The target is an arsenate reductase family protein from Bacilli.

Target sequence: MLTLYHYPKCATSRKGKAWLDRHGLSYRIVDIVAETPDIETLRDLWQKSGLPLDRWFNPSSGLYRELGLKDRLPSMSDDEKLRLLAAHGKLIRRPVITDGKRVTIGFDEATMERVWLRGEGA

Starting minibinder sequence: SEEEEEEELLEEVREAVREILKSKSEEKQEEVVEEAQEIVREAIEEGDFYGAWKYLVMKADDLYEIVGDDEAFEDIFYALEELVQKYFRRVAAQ

A model of the two together, with the target as the first chain:
Amino acid sequence: MLTLYHYPKCATSRKGKAWLDRHGLSYRIVDIVAETPDIETLRDLWQKSGLPLDRWFNPSSGLYRELGLKDRLPSMSDDEKLRLLAAHGKLIRRPVITDGKRVTIGFDEATMERVWLRGEGA
Amino acid sequence: SEEEEEEELLEEVREAVREILKSKSEEKQEEVVEEAQEIVREAIEEGDFYGAWKYLVMKADDLYEIVGDDEAFEDIFYALEELVQKYFRRVAAQ
């Protein structure tokens, strides 16, 4: 069972949902803005993603721009970054897809096919 | 070749931007296409996706000012990100 962290107003998030639907994958939905994950959930997802924490931010968000994050993130600790994401779900890059062990973030068909379709659990 | 992959990338950028901005004038579409293509051309000079992504983030405000629409800008930014990532995958596969 997959979990899709989704934001309906985001076109990229909708592409991720449509991709799951087209491939007949079962999933439950969490609205990442209305039901923003708490800091410990975000930390766990981030660690499983294997990505730099900066990649978890949405640079196209108005809030990212208003807070000047492109200049501030390099000096912030991981804990400070995680607190900011947990406080403002619109900053979190989406979609986030997980089965509890693997995590993909953003829409990237090559990665999503490899992780969710090819049975890379081999 | 990298030159062929770059040309394909720039055409993909044009198509994505024009689709996202299809309700806008041809003049606005072309203005944004030209800026987006220039940003992407410079971004891939970083040599890998993460470096290119940081360059896109650095140029985000410049692109936002030309686009002028919050929703369209977000759609365009993510489209550029996806296309640049795809570019690096195609180059790596050679």
């Amino acid at each position: 069972m997959l979990t899709l962290y989704h934001y309906p107003k985001c076109a990229t998030s909708r592409k991720g949902k449509a991709w799951l639907d087209r491939h007949g994958l079962s999933y439950r939905i969490v609205d990442i803005v209305a039901e923003t994950p708490d800091i410990e959930t975000l930390r766990d997802l981030w660690q499983k993603s294997g990505l730099p924490l900066d990649r978890w931010f949405n640079p196209s968000s108005g809030l990212y721009r208003e807070l000047g994050l492109k200049d501030r993130l390099p000096s912030m600790s991981d804990d400070e970054k995680l607190r900011l994401l947990a406080a403002h779900g619109k900053l979190i890059r989406r979609p986030v897809i997980t089965d509890g062990k693997r995590v993909t973030i953003g829409f990237d068909e090559a990665t999503m096919e490899r992780v969710w379709l090819r049975g890379e659990g081999a | 070749s990298e030159e062929e992959e770059e040309e394909e990338l720039l055409e993909e950028v044009r198509e994505a931007v024009r689709e996202i901005l299809k309700s806008k004038s041809e003049e606005k579409q072309e203005e944004v296409v030209e800026e987006a293509q220039e940003i992407v051309r410079e971004a891939i000079e970083e040599g890998d996706f993460y470096g290119a992504w940081k360059y896109l983030v650095m140029k985000a405000d410049d692109l936002y000012e030309i686009v002028g629409d919050d929703e369209a800008f977000e759609d365009i930014f993510y489209a550029l990100e996806e296309l640049v990532q795809k570019y690096f995958r195609r180059v790596a596969a050679q």

All structures and binding outcomes here are computed predictions, not measurements.

## Step 1: F73L+E74L

According to the prediction, F73L+E74L makes the binder far worse at holding the target. In the starting design, binder Phe73 and Glu74 both rest against target Ser60, and Glu74 also hydrogen-bonds to target Asn58 and pairs with Arg94. The variant cannot be placed reliably on the target. Leucine cannot supply those polar bonds, but the loss of the ring may matter too. The starting design remains the incumbent.

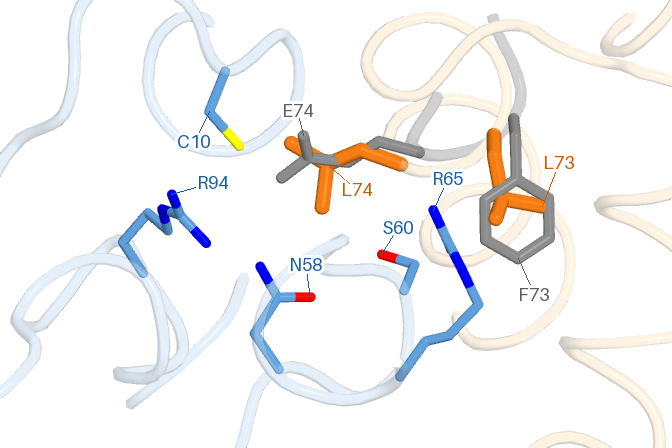
F73L+E74L near target Asn58, Ser60 and Arg94, with old side chains gray, new ones orange and target residues blue. Here and below, any dashes link polar atoms that lie close in one sampled model; only those that persist from model to model count as bonds in the text.

## Step 2: R18K+D70E+F77Y+Y78D

With R18K+D70E+F77Y+Y78D, the binder is predicted to bind better. Binder Tyr78 lay against target Cys10, Thr12, Asn58 and Arg93, hydrogen-bonding to Asn58; the smaller Asp78 instead hydrogen-bonds to Thr12 and Ser60, whose hydroxyls suit a carboxylate. Binder Glu70 keeps the salt bridge to target Arg65 and, being longer, also reaches the backbone of Gly62. Binder Tyr77 covers target Pro59 and Ser60 as phenylalanine did, while position 18 makes no lasting contact either way. The credit cannot be divided, and all four replacements enter the incumbent.

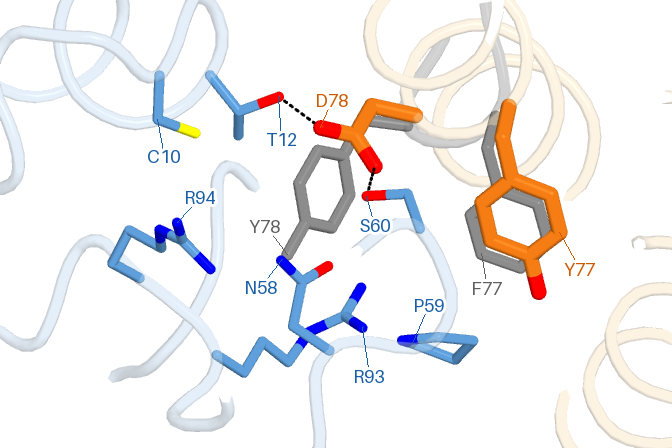
F77Y and Y78D beside target Thr12, Asn58, Pro59 and Ser60.

## Step 3: K54Q

With K54Q, affinity for the target will probably increase. Neither lysine nor glutamine at this position in binder helix 3 touches the target consistently, so the contacts do not explain the gain. Removing a positive charge might help against a surface rich in arginine and lysine, though that is conjecture. Gln54 is carried forward.

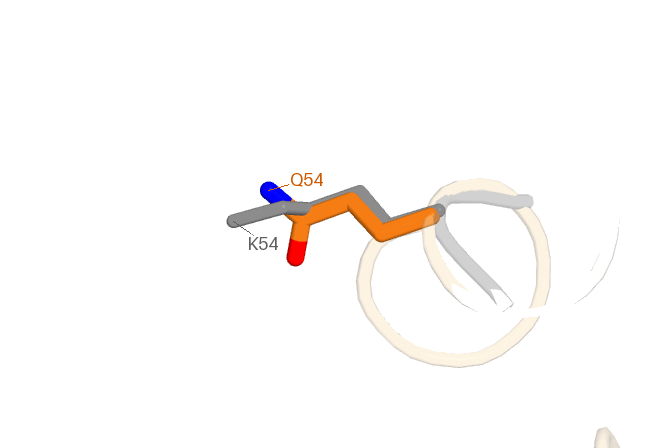
K54Q, with no target residue close enough to be drawn.

## Step 4: Y64D+E82Q

The Y64D+E82Q change is predicted to hurt binding badly. Binder Asp64 forms a salt bridge with target Arg65, where the tyrosine ring used to lie, but binder Glu70 loses its own bridge to that arginine. Binder Gln82 hydrogen-bonds to target Thr12 and Lys15, giving up the glutamate's charge pairing with Lys15 and its contact with Phe107. Either exchange could be costly, and neither is kept.

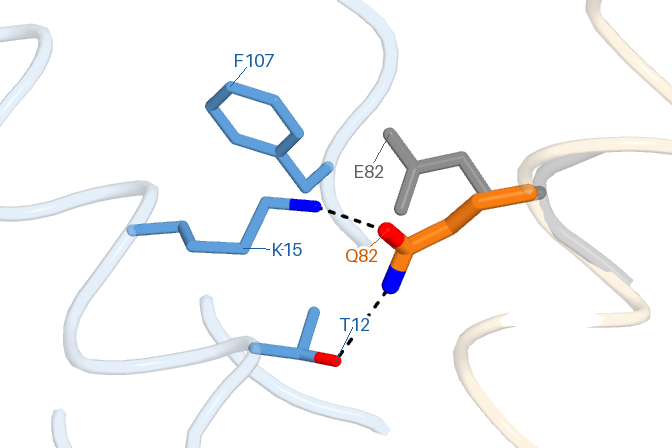
E82Q beside target Thr12, Lys15 and Phe107.

## Step 5: E81D

The computed consequence of E81D is weakened binding. The shorter acid on the binder still pairs with target Arg93. Elsewhere, binder Val57 gains contact with target Lys70, and binder Asp61 no longer lies against target Arg65. Reaching the same partner with a shorter side chain may shift the binder unfavorably. The incumbent keeps Glu81.

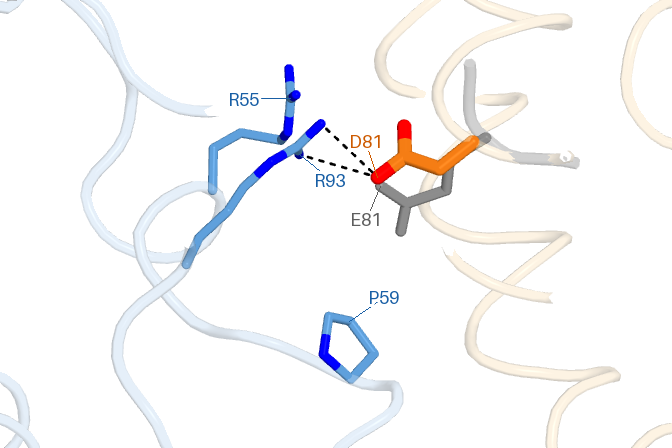
E81D near target Arg55, Pro59 and Arg93.

## Step 6: A60L+E81D

Modeled here is A60L+E81D, and it appears to enhance binding. Binder Ala60 had no regular partner, whereas Leu60 reaches target Pro59 and Tyr64, whose rings offer a nonpolar surface. Binder Asp81 now pairs with target Arg55 instead of Arg93. Binder Val57 trades target Tyr64 for Lys70, and binder Asp61 again loses its contact with target Arg65.

Since E81D alone was unfavorable, the leucine seems to make the difference, through its own packing or by helping the aspartate find another partner. Both replacements join the incumbent.

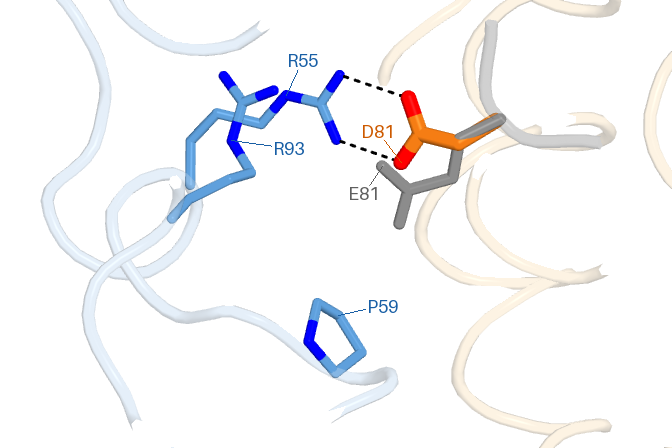
E81D in the A60L+E81D variant, with target Arg55, Pro59 and Arg93.

## Step 7: Y64S

The prediction has Y64S leaving the binder much worse at holding the target. Binder Ser64 can hydrogen-bond to target Arg65, but offers little of the surface that tyrosine laid against it. As with the aspartate in step 4, a small polar group seems a poor substitute for a ring beside this arginine. Tyr64 stays.

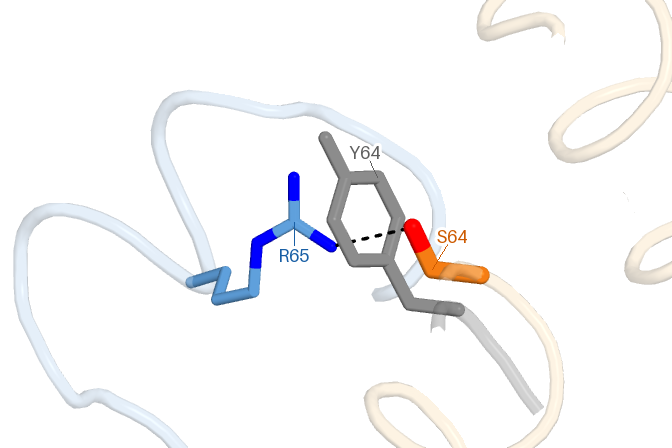
Y64S next to target Arg65.

## Step 8: D81W

The D81W variant is expected to bind far more weakly. The salt bridge from binder Asp81 to target Arg55 disappears, and the tryptophan only grazes Arg55 and Arg93. Binder Phe49, Tyr50 and Trp53 lose their contacts with target Arg55, Pro52 and Asp54, respectively, as Trp53 picks up Pro59 and Arg93. A bulky, neutral group here apparently both removes a charge pair and unsettles the neighboring aromatic patch. The incumbent is unchanged.

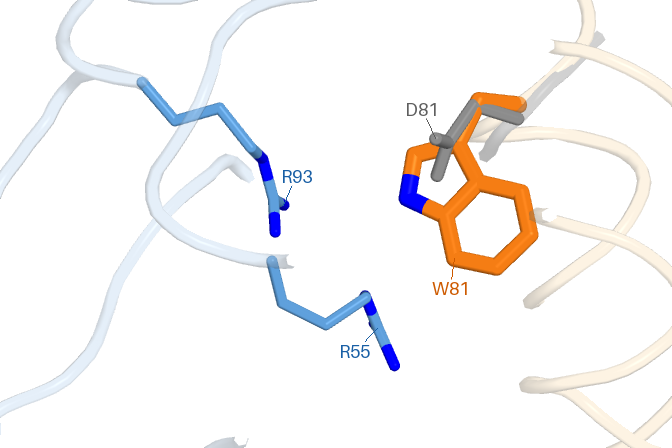
D81W with target Arg55 and Arg93.

## Step 9: W53F

Given W53F, affinity will probably decrease. Binder Phe53 sits against target Asp54 and Arg55 just as tryptophan does, so the partners alone do not account for the drop. The broader indole may cover them more fully, and it generally interacts more strongly with a cation such as arginine. Trp53 is retained.

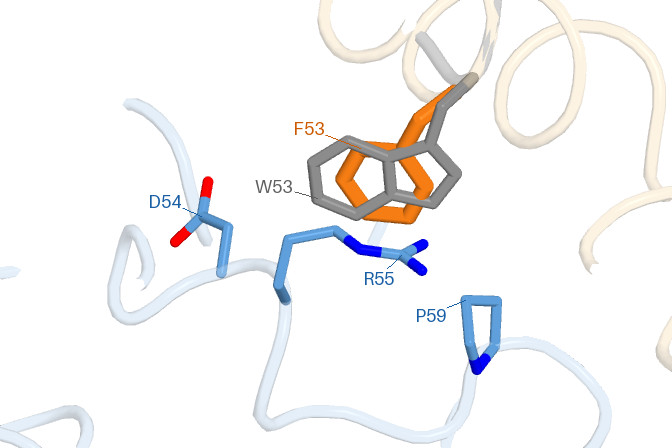
W53F near target Asp54, Arg55 and Pro59.

## Step 10: Y77L

The Y77L change hurts predicted binding severely. Binder Leu77 still touches target Pro59 and Ser60, but binder Leu60 leaves Pro59 and meets target Arg65, while binder Val57 regains target Tyr64. Flat aromatic rings stack well on proline, and a branched leucine probably supports this loop less well. The incumbent keeps Tyr77.

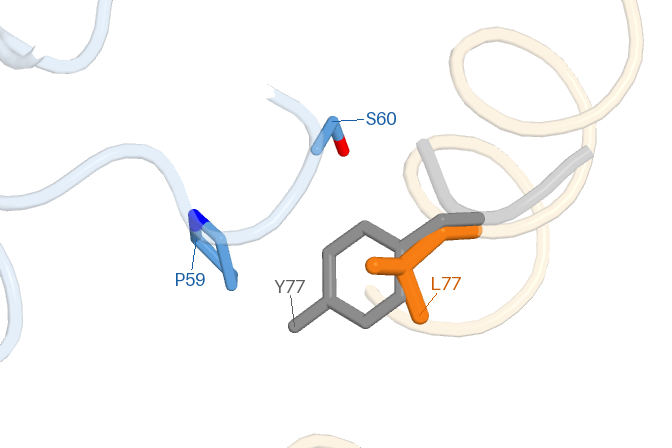
Y77L beside target Pro59 and Ser60.

## Step 11: L60V+D78T+D81L+R89I

The modeled consequence of L60V+D78T+D81L+R89I is greatly weakened binding. No dependable bound arrangement emerges, so only the former contacts can be read. Binder Leu60 lay against target Pro59 and Tyr64, and binder Asp78 hydrogen-bonded to target Thr12 and Ser60. Binder Asp81 paired with target Arg55, and binder Arg89 paired with target Asp108 while touching Ala110. Stripping so much charge from helix 4 is a plausible cause, but no single replacement can be blamed. None is kept.

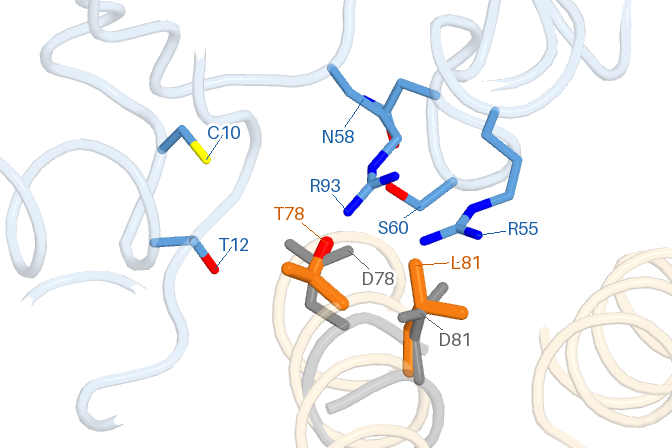
D78T and D81L near target Thr12, Arg55, Ser60 and Arg93.

## Step 12: D75F

This step models D75F, which appears to impair binding. Binder Asp75 only brushes target Ala11, whereas phenylalanine settles against it. The added contact does not explain the decline. Possibly an alanine buries too little of the ring to make up for removing an acid near target Lys9 and Arg14. Asp75 remains.

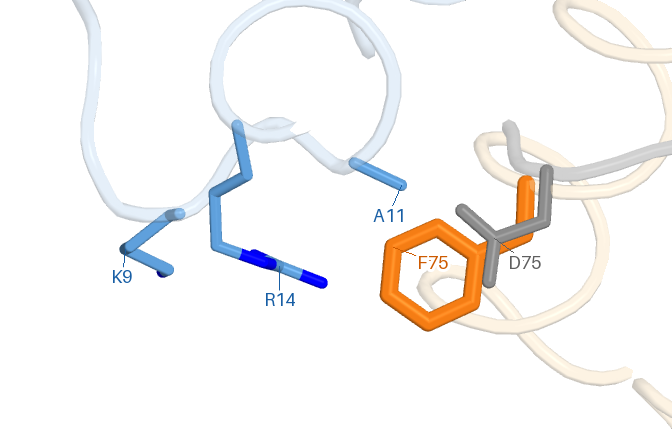
D75F near target Lys9, Ala11 and Arg14.

## Step 13: Y77F+D81N

According to the prediction, Y77F+D81N greatly loosens the binder's hold on the target. The model finds no trustworthy placement for the variant. Binder position 77 loses the hydroxyl from the ring covering target Pro59 and Ser60, and position 81 loses the charge that paired with target Arg55. The starting design docked with Phe77, which casts more suspicion on the asparagine, but the effects are not separated. Both are dropped.

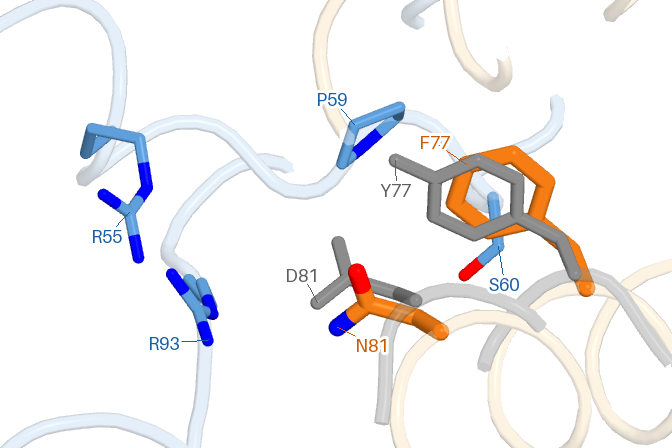
Y77F+D81N with target Arg55, Pro59, Ser60 and Arg93.

## Step 14: Q54K+L60A+E70D+D78M

As for the Q54K+L60A+E70D+D78M variant, it is predicted to bind far worse. Binder position 54 stays out of contact, Ala60 gives up target Pro59 and Tyr64, and Asp70 loses target Gly62 and scarcely reaches Arg65. Binder Met78 leans on target Ser60 without the aspartate's hydrogen bonds, and binder Asp81 loses its bridge to target Arg55. New contacts from binder Trp53 to target Pro59 and from binder Glu82 to target Thr12 apparently cannot offset these scattered losses. The incumbent stands.

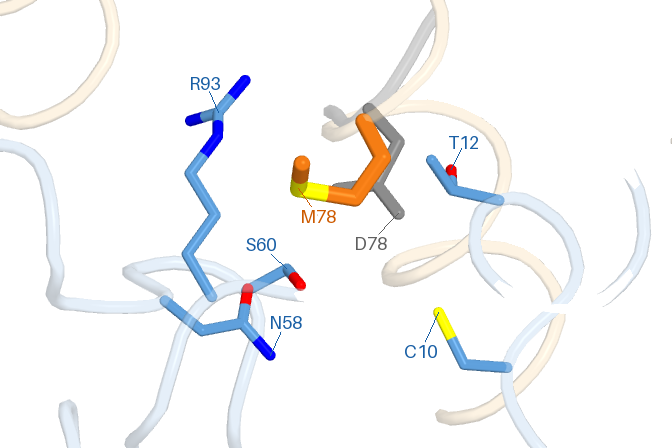
D78M near target Thr12, Asn58 and Ser60.

## Step 15: D78N+Q85K

With D78N+Q85K, affinity will probably fall sharply. Binder Asn78 keeps a hydrogen bond to target Thr12 but not to Ser60. Binder Gln85 only skimmed target Arg55 and Asp108; Lys85 forms a salt bridge with Asp108 but also puts a positive charge close to Arg55. Binder Val57 loses target Lys70 as well. Both replacements make the binder more positive opposite a basic surface, which may outweigh the new bridge. Neither is adopted.

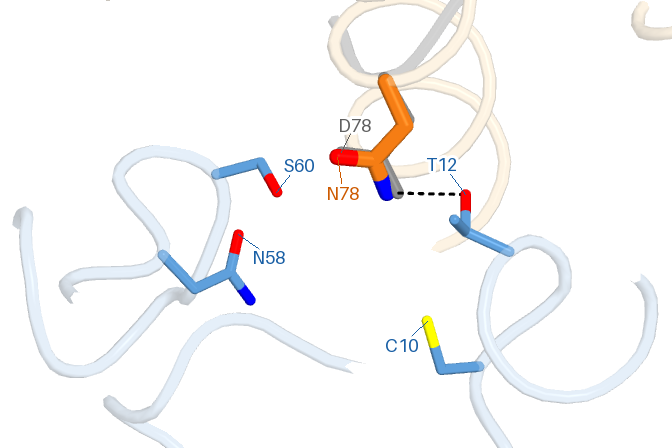
D78N beside target Thr12, Asn58 and Ser60.

## Step 16: Y64F

The Y64F change is roughly neutral for predicted binding. Binder Phe64 lies against target Arg65 just as tyrosine does. Together with the serine result, this suggests that the ring matters and the hydroxyl adds little. With no clear gain, the incumbent keeps Tyr64.

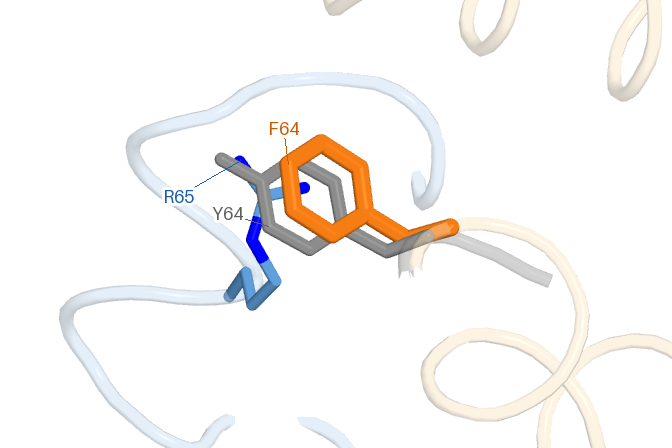
Y64F next to target Arg65.

## Step 17: L56I

The expected consequence of L56I is strengthened binding. Neither side chain at binder position 56 engages the target steadily, and the other changes are losses: binder Val57 from target Lys70, binder Leu60 from target Tyr64, and the hydrogen bond from binder Asp78 to target Ser60. These do not explain the gain, which may come from how helix 3 sits within the binder. Ile56 enters the incumbent.

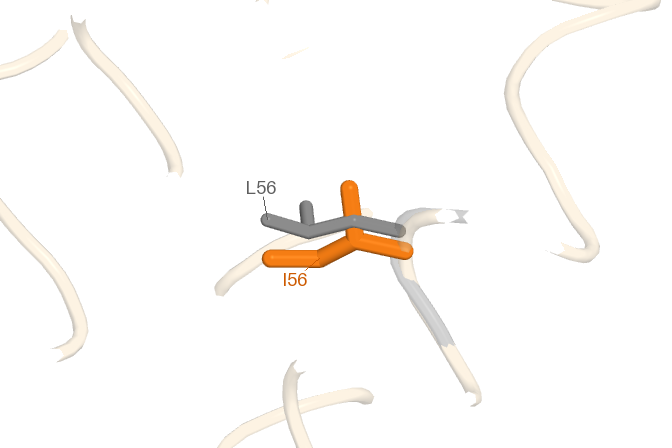
L56I, with no target residue near enough to be shown.

## Step 18: Y50F+L60E+E74R+D75E

The model here carries Y50F+L60E+E74R+D75E, and binding appears severely impaired. The variant has no reliable position on the target. In the incumbent, binder Tyr50 contacts target Pro52 and Arg55, while binder Leu60, Glu74 and Asp75 touch target Pro59, Ser60 and, lightly, Ala11, respectively. Placing a charge against the proline and reversing the charge at 74 are plausible causes, though neither is isolated. The replacements are discarded.

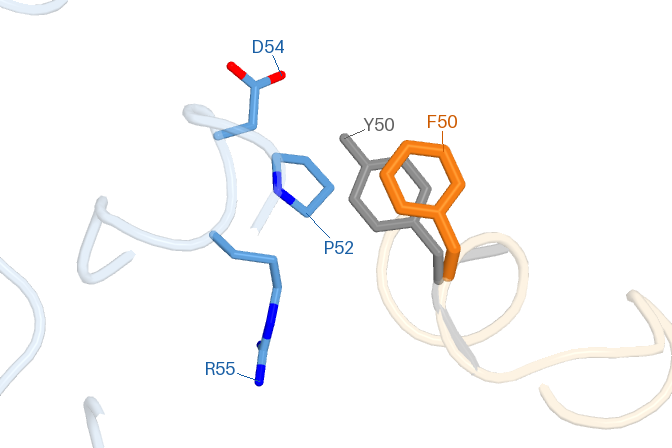
Y50F laid onto the earlier design's pose, with target Pro52, Asp54 and Arg55.

## What the target wants

The best design is the incumbent from step 17, carrying R18K+K54Q+L56I+A60L+D70E+F77Y+Y78D+E81D. It is predicted to bind far better than the start, and its interface is modeled with confidence.

Final sequence: SEEEEEEELLEEVREAVKEILKSKSEEKQEEVVEEAQEIVREAIEEGDFYGAWQYIVMKLDDLYEIVGDEEAFEDIYDALDELVQKYFRRVAAQ

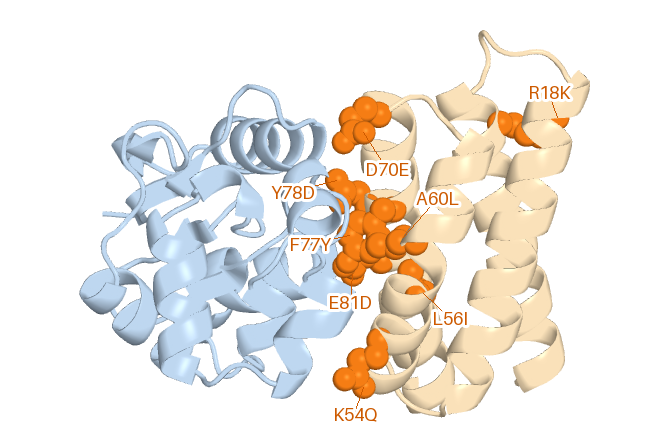
The final complex, with the target pale blue, the binder pale orange and side chains that differ from the start as orange spheres.

The predictions favor broad, mostly aromatic side chains along binder helix 3. Phe49, Tyr50 and Trp53 cover target Pro52, Asp54 and Arg55, with tryptophan preferred to phenylalanine at 53. Binder Val57 and Leu60, joined by the ring of Tyr77 from helix 4, surround target Pro59. Binder position 64 needs a ring against target Arg65, and either tyrosine or phenylalanine serves. Away from direct contact, Gln54 and Ile56 are favored for reasons that remain unclear.

Around this packing, the predictions favor mostly acidic partners. Binder Asp61, Glu70, Asp81 and Glu82 pair with target Lys70, Arg65, Arg55 and Lys15, respectively, although aspartate at 81 is favored only alongside Leu60. Binder Asp78 hydrogen-bonds to target Thr12, binder Phe73 and Glu74 flank target Ser60, and binder Arg89 supplies a positive partner for target Asp108. Many of these were never varied alone, so their individual worth is uncertain.

The predictions argue against giving up the rings at binder positions 64 and 77, putting bulky aromatics at 75 or 81 and, less directly, neutralizing the acids of helix 4 or adding positive charge near target Arg55. A new contact is not enough by itself, since several variants gain one and still lose predicted affinity.